Editing a nanobody against a MerR family transcriptional regulator, variant by variant

The target is a MerR family transcriptional regulator from Actinomycetes; the sequence may be one domain of it.

Target sequence: MSGRPEGLSIGQVARRTGLSVHTLRFYEREGVLLSAPARRAGRQRVYGEDDVAWLRLCVVLRASGMPLPEIRRYTELAREGEGTEGARLALLRDHEARVTDQMAELTRCLDLIRYKVAVYEDLTAAATGAPGHGCGGAPGAVDPAPHGAGPAGGTGGPGAE

Starting nanobody, the first template (both chains are numbered sequentially): QVQLVESGGGLVQAGGSLRLSCAASGRKVNALAYGWFRQAQGKEREFVATIIPALGDTYYTNSVKGRFTISRDDATNTVYLQMNSLKPEDTAIYYCAAARGDRGFLVSRPDGYDYWGQGTQVTVSS

Backbone model:
């Protein structure tokens, strides 16, 4: 039918989604594709624009820290379709809470970092002997940082989990 | 409950341009995706372009890539299809569509869309 887009190769999908071919094959094995890719003679996988759109969502969910098993479950529910909206909502609300908590933690980390930057700006200006440059605080002025270091790495990019 | 109203269709010479508009009205409904589809006489309705506003992603059928651009104005809740370098093969009724569910990630399929406009005719003469 003239209305159906031409098929996409796995390399074209990789370029469109920003994923490596290796990661796409991994996602296929893990059940996070919305449908099994159609195959042509010679077993070539054929993808469509709907696969690209779905994978873009998966990239965002992974980048924001959604665990792969939850993405798999979300994909399973989406394949089932009508009647699973409540279960899909529940998964997304759990993830929304997770992202909200991560943002709050990053905000606290940023506040500490900004404080330390200001301290060292004063110290380096004082080390150059610039006249009239005084910090208002004693070096031990307490910051109310909730803990000693920023959160563990691993936020961001695909595959961080 | 969502109404979609297309405008901007008409007659244009090959190589010309048109801009279609789709105004969404009704109760507050956050659409997951907005799409343009077209139906030429004697053919099935076919996918043209889709925008997913939350991600800013756009999708196009191959025959319009590089010539058509879908966009959305959040302030007016209006979706546009800028059609350049028009060809006689682009002649069709153009329909605006909207999806509220995650079936809107079926961007190329009409059954992924919940709401449809009445369509606007685009005719490209050679």
């Amino acid at each position: 039918m003239s209305g159906r887009p031409e098929g996409l190769s796995i390399g074209q999908v990789a370029r469109r989604t920003g994923l490596s071919v290796h990661t796409l094959r991994f996602y296929e094995r893990e059940g996070v594709l919305l449908s099994a890719p159609a195959r042509r003679a010679g077993r070539q996988r054929v993808y469509g624009e709907d696969d690209v759109a779905w994978l873009r969502l998966c990239v965002v969910l992974r980048a924001s820290g959604m665990p792969l098993p939850e993405i798999r479950r979300y994909t399973e529910l989406a394949r089932e379709g009508e009647g699973t909206e409540g279960a899909r909502l529940a998964l997304l609300r759990d993830h929304e809470a997770r992202v909200t908590d991560q943002m709050a933690e990053l905000t606290r980390c940023l506040d500490l970092i900004r404080y330390k930057v200001a301290v060292y700006e004063d110290l380096t200006a004082a080390a150059t002997g610039a006249p009239g440059h005084g910090c208002g605080g004693a070096p031990g002025a307490v910051d109310p940082a909730p803990h000693g270091a920023g959160p563990a790495g691993g936020t961001g990019g695909p595959g961080a989990e | 409950q969502v109404q979609l109203v297309e405008s901007g269709g008409g007659l244009v010479q090959a190589g010309g341009s048109l801009r279609l508009s789709c105004a969404a009205s009704g109760r507050k409904v956050n659409a997951l995706a907005y799409g343009w589809f077209r139906q030429a006489q004697g053919k099935e309705r076919e996918f043209v372009a889709t925008i997913i506003p939350a991600l800013g992603d756009t999708y196009y059928t191959n025959s319009v890539k590089g010539r058509f651009t879908i966009s959305r104005d959040d302030a007016t809740n209006t979706v546009y299809l800028q059609m350049n370098s028009l060809k006689p093969e682009d002649t069709a009724i153009y329909y605006c569509a909207a999806a509220r569910g995650d079936r809107g990630f079926l961007v190329s399929r009409p059954d992924g869309y919940d709401y449809w406009g009445q369509g606007t005719q685009v005719t490209v003469s050679s």

All structures, contacts and outcomes here are computed, from predicted complexes and their interface scores; none of it has been measured in an experiment.

1. The first variant carries one edit in CDR3 of the binder, valine 107 to phenylalanine. In the template, Val107 packs against the target's Glu49 and Ala53, and its backbone hydrogen-bonds to the target's Asp50. The variant is far inferior by the score, so the template stays. The model finds no reliable placement for Phe107, so there are no new contacts to read. A likely reason is size: the phenyl ring is much bulkier than valine's side chain and may not fit in the same space.

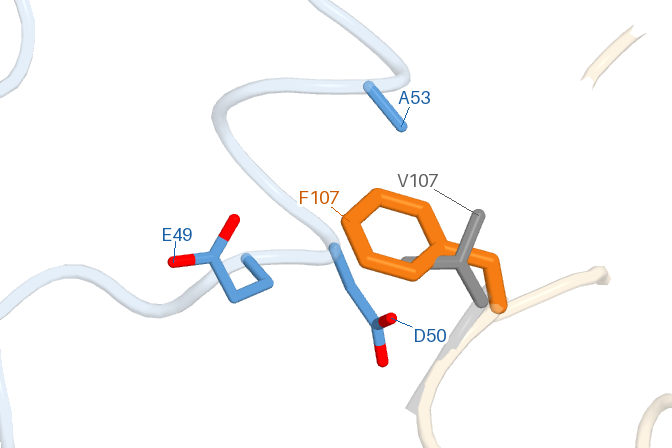
Close-up of valine 107 to phenylalanine laid onto the earlier pose, with the old side chain in gray, the new one in orange and the target's Glu49, Asp50 and Ala53 in blue. In every panel, a dashed line is a polar contact in that particular model; a bond that most other predictions lack is treated as absent in the text.

2. Next comes arginine 109 to isoleucine, also in CDR3. Arg109 makes only slight contact with the target's Asp50. This variant is predicted to bind worse, and the edit is dropped. Ile109 has no dependable modelled position. Arginine is positively charged and Asp50 negatively charged, so losing that attraction, weak as the contact looks, may be part of the cost.

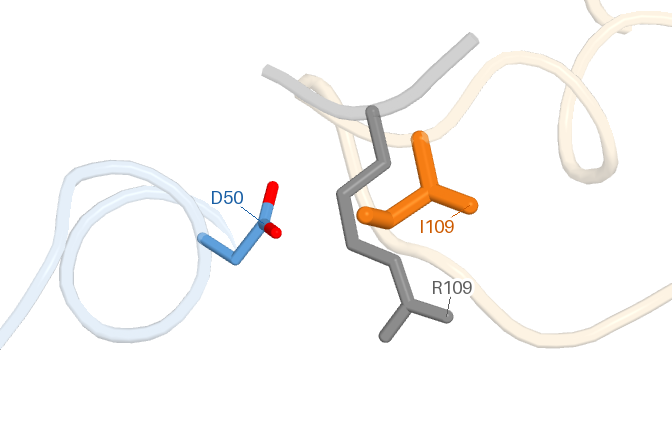
Close-up of arginine 109 to isoleucine, with the target's Asp50.

3. The edit here is phenylalanine 105 to tryptophan, in CDR3. Phe105 rests on two target residues, Trp54 and Leu57. The variant is superior by the score and becomes the new template. Trp105 keeps both of those contacts and adds the target's Ala53. The larger aromatic surface probably covers more of this nonpolar patch.

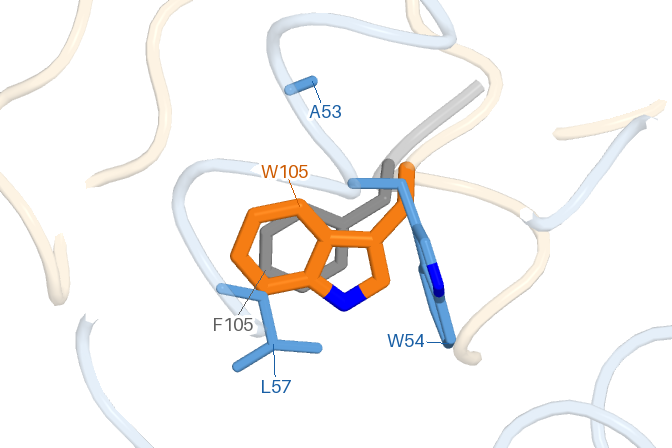
Close-up of phenylalanine 105 to tryptophan, with the target's Ala53, Trp54 and Leu57.

4. Serine 108 to glycine is a small edit in CDR3. Ser108 bonds to the target's Asp50 twice over, with one hydrogen bond from its backbone and another from its side chain. The result is a variant predicted to bind far worse, and the template is unchanged. No trustworthy pose emerges for Gly108. Glycine has no side chain with which to make the second hydrogen bond, which plausibly explains at least part of the loss.

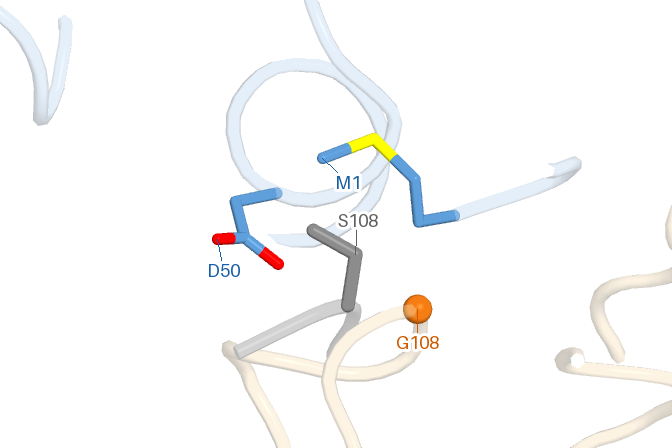
Close-up of serine 108 to glycine, with the target's Met1 and Asp50.

5. Three edits arrive together: alanine 33 to serine in CDR1, and tryptophan 105 to phenylalanine and glycine 112 to alanine in CDR3. Only Trp105 has steady contacts with the target, at Ala53, Trp54 and Leu57. By the score the variant is inferior, and none of the three edits is kept. Phe105 now touches the target's Leu34 and Trp54, without Ala53 or Leu57, while the binder's Tyr59 gains packing on the target's Arg56. The smaller ring may well contribute, but the other two edits can't be ruled out.

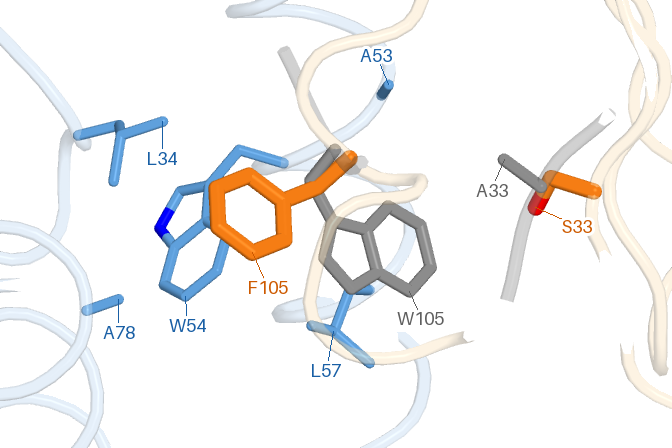
Close-up of tryptophan 105 to phenylalanine and alanine 33 to serine, with the target's Leu34, Ala53, Trp54, Leu57 and Ala78.

6. In CDR2, the edit is leucine 55 to phenylalanine. Leu55 has light contact with the target's Arg56 and Val60. The variant is predicted to bind worse, so Leu55 remains in the template. Phe55 does pack on Val60, and elsewhere Tyr59 reaches the target's Arg56 and Thr61 hydrogen-bonds to the target's Glu6. Against these gains, the binder's Asp102 loses its salt bridge with the target's Arg88. That lost charge pairing may outweigh the additions.

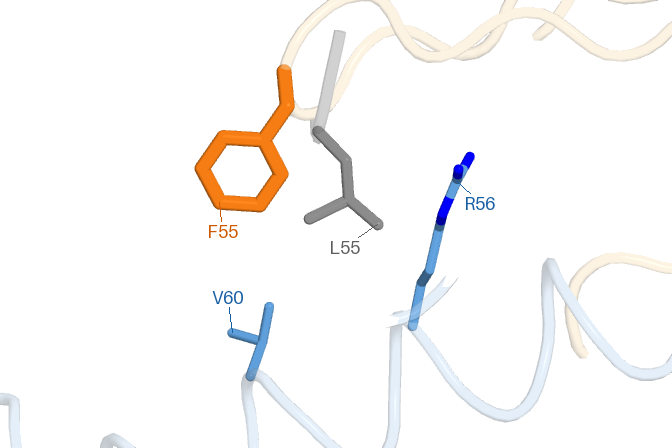
Close-up of leucine 55 to phenylalanine, with the target's Arg56 and Val60.

7. This variant combines aspartate 57 to glutamine in CDR2 with tryptophan 105 to leucine and serine 108 to arginine in CDR3. Asp57 forms a salt bridge with the target's Arg56, Trp105 covers Ala53, Trp54 and Leu57, and Ser108 holds its two hydrogen bonds to Asp50. It is far inferior by the score, and the template stands. All three new residues lack a confident placement. Glutamine is uncharged and cannot replace the salt bridge, but the damage can't be divided among the edits.

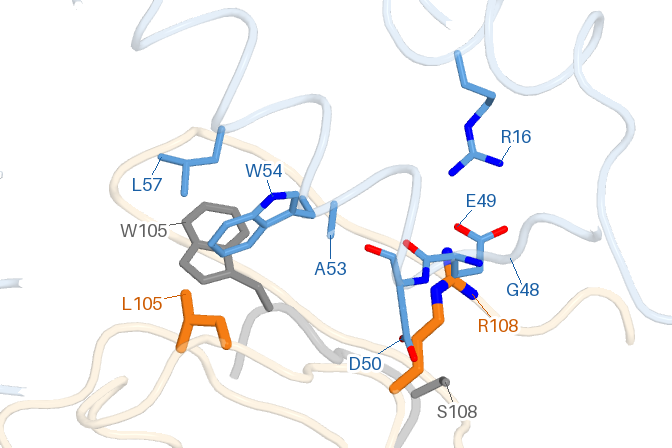
Close-up of tryptophan 105 to leucine and serine 108 to arginine laid onto the earlier pose, with target residues including Glu49, Asp50, Ala53, Trp54 and Leu57.

8. A single CDR3 edit follows, leucine 106 to glutamine. Leu106 packs on the target's Leu34 and Asp50. The variant is predicted to bind better and is the new template, now carrying both Trp105 and Gln106. Gln106 packs on the same two target residues, so the contact list doesn't account for the gain. One possibility is that a polar side chain is more at ease than leucine beside the charged Asp50.

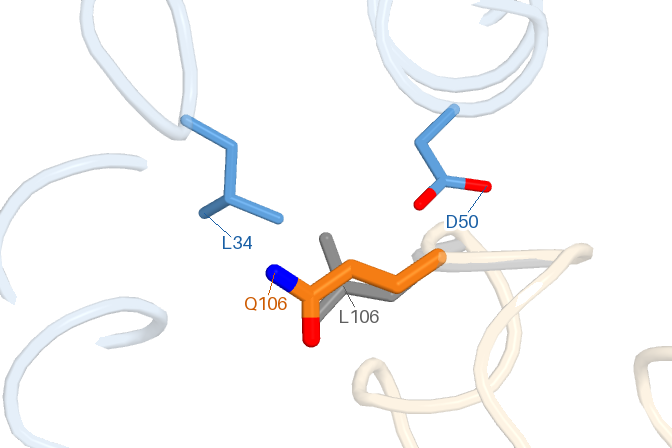
Close-up of leucine 106 to glutamine, with the target's Leu34 and Asp50.

9. The edits are proline 53 to tyrosine in CDR2, plus tryptophan 105 to phenylalanine and glutamine 106 to glycine in CDR3. Pro53 has no steady contact with the target; Trp105 sits on Ala53, Trp54 and Leu57, and Gln106 on Leu34 and Asp50. The score puts this variant far below the template, which is retained. None of the three replacements is placed with confidence. Glycine removes the whole side chain at 106, a probable loss of packing, though its share of the result is unknown.

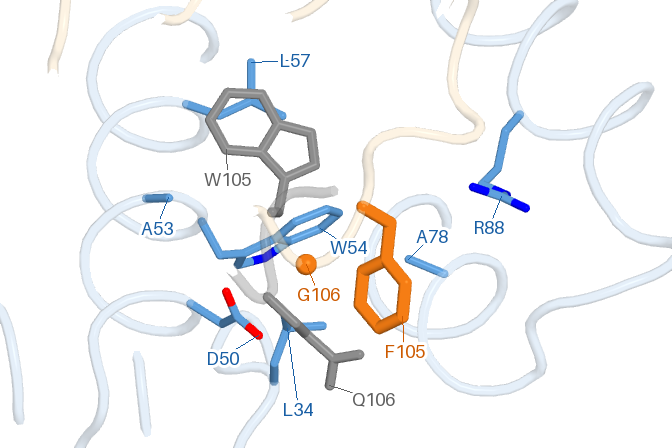
Close-up of tryptophan 105 to phenylalanine and glutamine 106 to glycine, with target residues including Leu34, Asp50, Ala53, Trp54 and Leu57.

10. Three CDR3 neighbors change at once: glutamine 106 to arginine, serine 108 to histidine and arginine 109 to tyrosine. Gln106 packs on the target's Leu34 and Asp50, Ser108 hydrogen-bonds to Asp50 through backbone and side chain, and Arg109 lightly brushes Arg4 and Asp50. This one is predicted to bind much worse, and nothing is carried over. The model gives no firm position for any of the new side chains. Histidine is much larger than serine and may disturb the tight contact with Asp50, but the edits aren't separated.

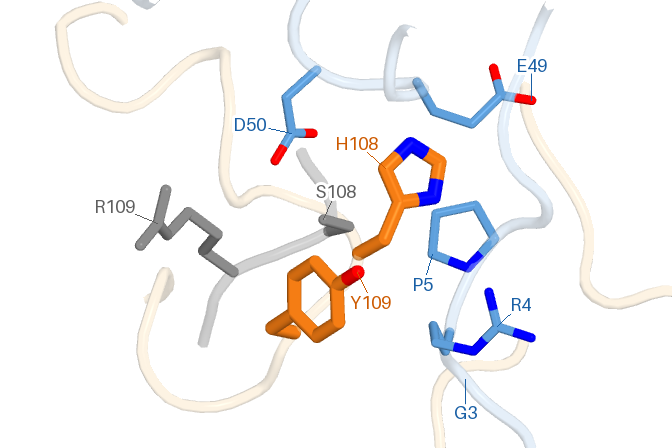
Close-up of serine 108 to histidine and arginine 109 to tyrosine, with target residues including Arg4, Glu49 and Asp50.

11. Tyrosine 113 to histidine is a lone edit near the end of CDR3, where Tyr113 has no steady contact with the target. Even so, the variant is far inferior by the score, and the template is kept. His113 doesn't touch the target either, yet contacts shift elsewhere. Trp105 gains Leu34 and Val107 gains Ala53, but Leu55 loses Arg56, and Asp102 loses both its packing and its hydrogen bond with the target's Tyr74. Asp102 also comes close to the target's Glu85, where two negative charges should repel. How residue 113 causes this is not clear from the contacts.

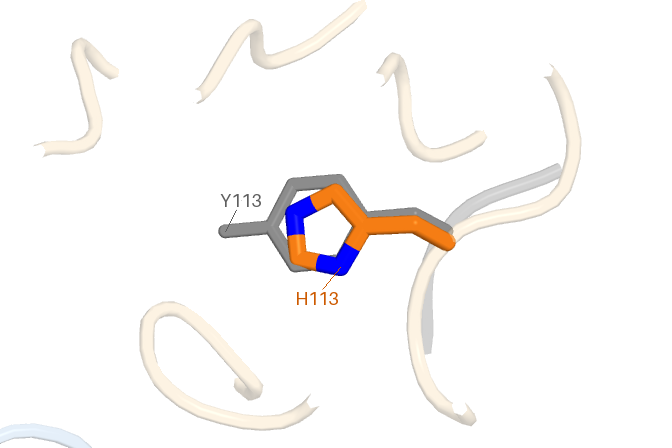
Close-up of tyrosine 113 to histidine, with no target residue close enough to be drawn.

12. In CDR1, alanine 31 becomes arginine. Ala31 has no steady target contact. The variant is predicted to bind far worse, and Ala31 stays. Arg31 makes no steady contact of its own, but the whole modelled pose moves. Tyr59 picks up Arg56 and Val107 picks up Ala53, while Leu55 loses Arg56 and Asp102 loses Tyr74 along with its salt bridge to Arg88. A long, charged side chain may be poorly tolerated here, although the contacts don't show why.

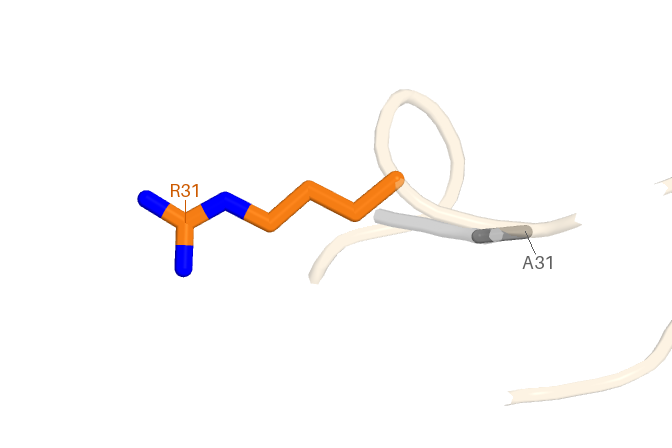
Close-up of alanine 31 to arginine, with no target residue close enough to be drawn.

13. Three CDR2 edits come as a set: leucine 55 to tyrosine, aspartate 57 to tryptophan and tyrosine 59 to methionine. Leu55 packs on the target's Arg56; Asp57 packs on the same arginine and forms a salt bridge with it; Tyr59 lies against Glu49, Val52 and Ala53. By the score the variant is far inferior, leaving the template as it was. No new residue has a reliable pose. Tryptophan carries no negative charge to pair with Arg56, a likely cost, but not one this variant isolates.

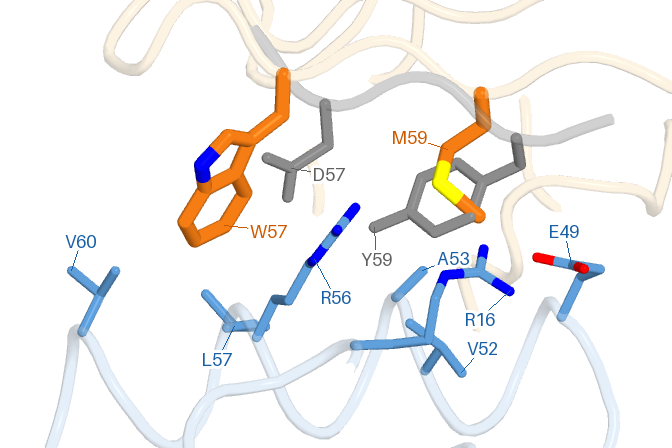
Close-up of tyrosine 59 to methionine and aspartate 57 to tryptophan, with target residues including Glu49, Val52, Ala53 and Arg56.

14. Here aspartate 57 to glycine in CDR2 joins valine 107 to threonine and serine 108 to arginine in CDR3. Asp57 again pairs with the target's Arg56, Val107 packs on Glu49 and hydrogen-bonds to Asp50 through its backbone, and Ser108 makes its two bonds to Asp50. The variant is predicted to bind far worse and is set aside. None of the three positions is modelled with confidence. Glycine cannot form the salt bridge to Arg56, which probably hurts, though the other edits may matter as much.

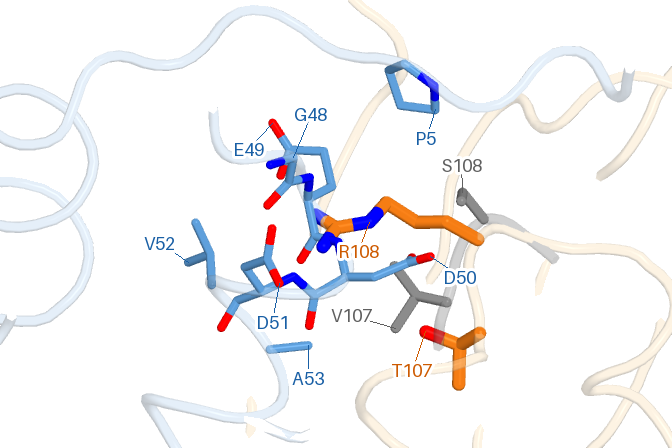
Close-up of serine 108 to arginine and valine 107 to threonine laid onto the earlier pose, with target residues including Glu49, Asp50 and Ala53.

15. Tryptophan 105 to arginine is tested alone. Trp105 covers the target's Ala53, Trp54 and Leu57. The outcome is a variant far inferior by the score, and Trp105 remains. Arg105 gets no dependable placement. A charged, non-aromatic side chain is probably a poor match for this largely nonpolar patch.

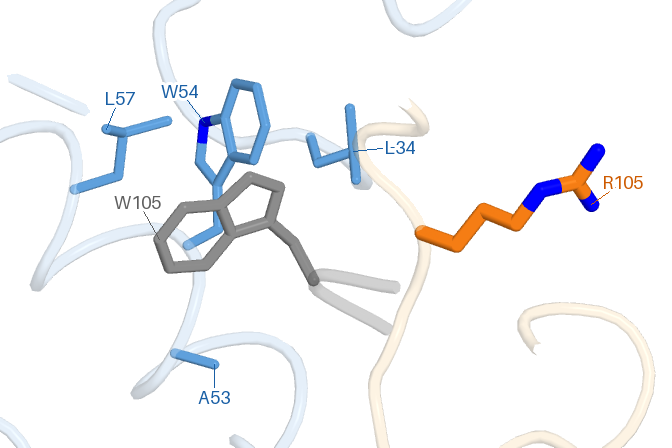
Close-up of tryptophan 105 to arginine laid onto the earlier pose, with the target's Leu34, Ala53, Trp54 and Leu57.

16. Three CDR3 edits are combined: arginine 100 to leucine, tryptophan 105 to tyrosine and glycine 112 to alanine. Arg100 and Gly112 have no steady target contacts, while Trp105 sits on Ala53, Trp54 and Leu57. The variant is superior by the score, and all three edits enter the new template. Tyr105 holds the same three target residues, Leu100 and Ala112 still touch nothing steadily, and Gln106 loses its packing on Asp50. The contacts therefore don't explain the improvement, and it can't be assigned to any one edit.

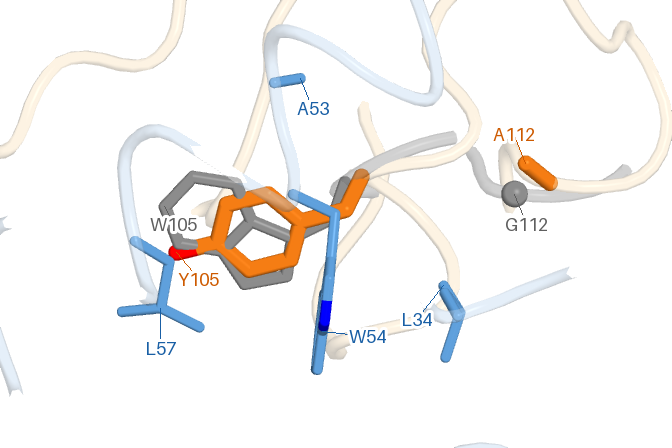
Close-up of tryptophan 105 to tyrosine and glycine 112 to alanine, with the target's Leu34, Ala53, Trp54 and Leu57.

17. The edits are lysine 28 to threonine in CDR1, with tyrosine 105 to phenylalanine and glutamine 106 to leucine in CDR3. Lys28 has no steady target contact, Tyr105 packs on Ala53, Trp54 and Leu57, and Gln106 packs on Leu34. This variant is predicted to bind worse, so the template is unchanged. Phe105 keeps all three contacts, Leu106 packs on Leu34 and Asp50, and the binder's Phe47 gains Glu49. More contacts don't bring a better score here; the loss of two polar groups, at 105 and 106, may be involved.

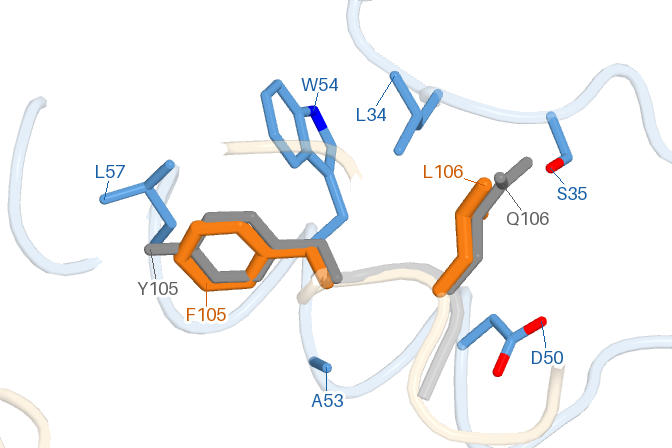
Close-up of tyrosine 105 to phenylalanine and glutamine 106 to leucine, with target residues including Leu34, Asp50, Ala53, Trp54 and Leu57.

The best design overall is the template set by variant 16. It differs from the start by Leu100, Tyr105, Gln106 and Ala112, and is far superior to it by the score.

Final sequence: QVQLVESGGGLVQAGGSLRLSCAASGRKVNALAYGWFRQAQGKEREFVATIIPALGDTYYTNSVKGRFTISRDDATNTVYLQMNSLKPEDTAIYYCAAALGDRGYQVSRPDAYDYWGQGTQVTVSS

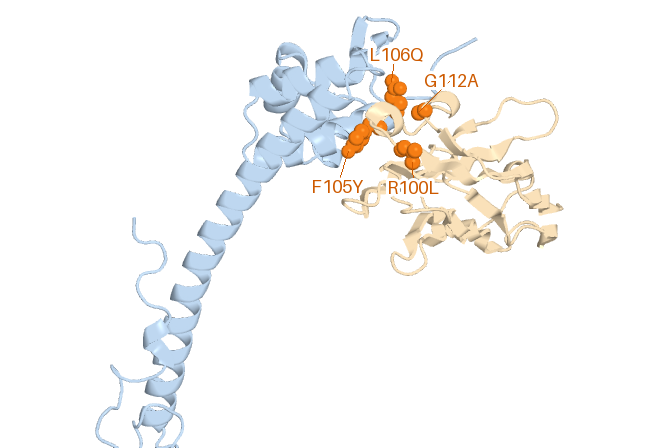
The whole final complex, with the target in pale blue, the binder in pale orange and the side chains that differ from the start as orange spheres.

What this target wants from a binder, as far as the predictions go:

Position 105 calls for a large aromatic side chain over the target's Ala53, Trp54 and Leu57. Tryptophan beats phenylalanine in a clean comparison, and tyrosine appears in the best design, though alongside two other edits. Arginine fails badly on its own.

Around the target's Asp50, the predictions favor a compact, polar fit. Serine at 108 should stay: glycine alone is much worse, and arginine and histidine appear only in failing combinations. Valine at 107 is also best kept, since phenylalanine alone costs a great deal. Glutamine at 106 improves on leucine, and arginine at 109 is preferred to isoleucine.

In CDR2, an acidic residue at 57 suits the target's Arg56. Every variant without Asp57 scores far worse, but always with other edits present. Leucine at 55 is favored over phenylalanine. Tyr59 packs well on Glu49, Val52 and Ala53, but it is changed only within a group. Asp102, with the target's Arg88 and Tyr74, and Lys65, with Glu49, offer further charge pairing; neither is edited directly, so their value is inferred from contacts.

Finally, avoid treating residues away from the interface as free to change. Ala31 to arginine and Tyr113 to histidine each touch nothing steadily, yet each is predicted to weaken binding greatly.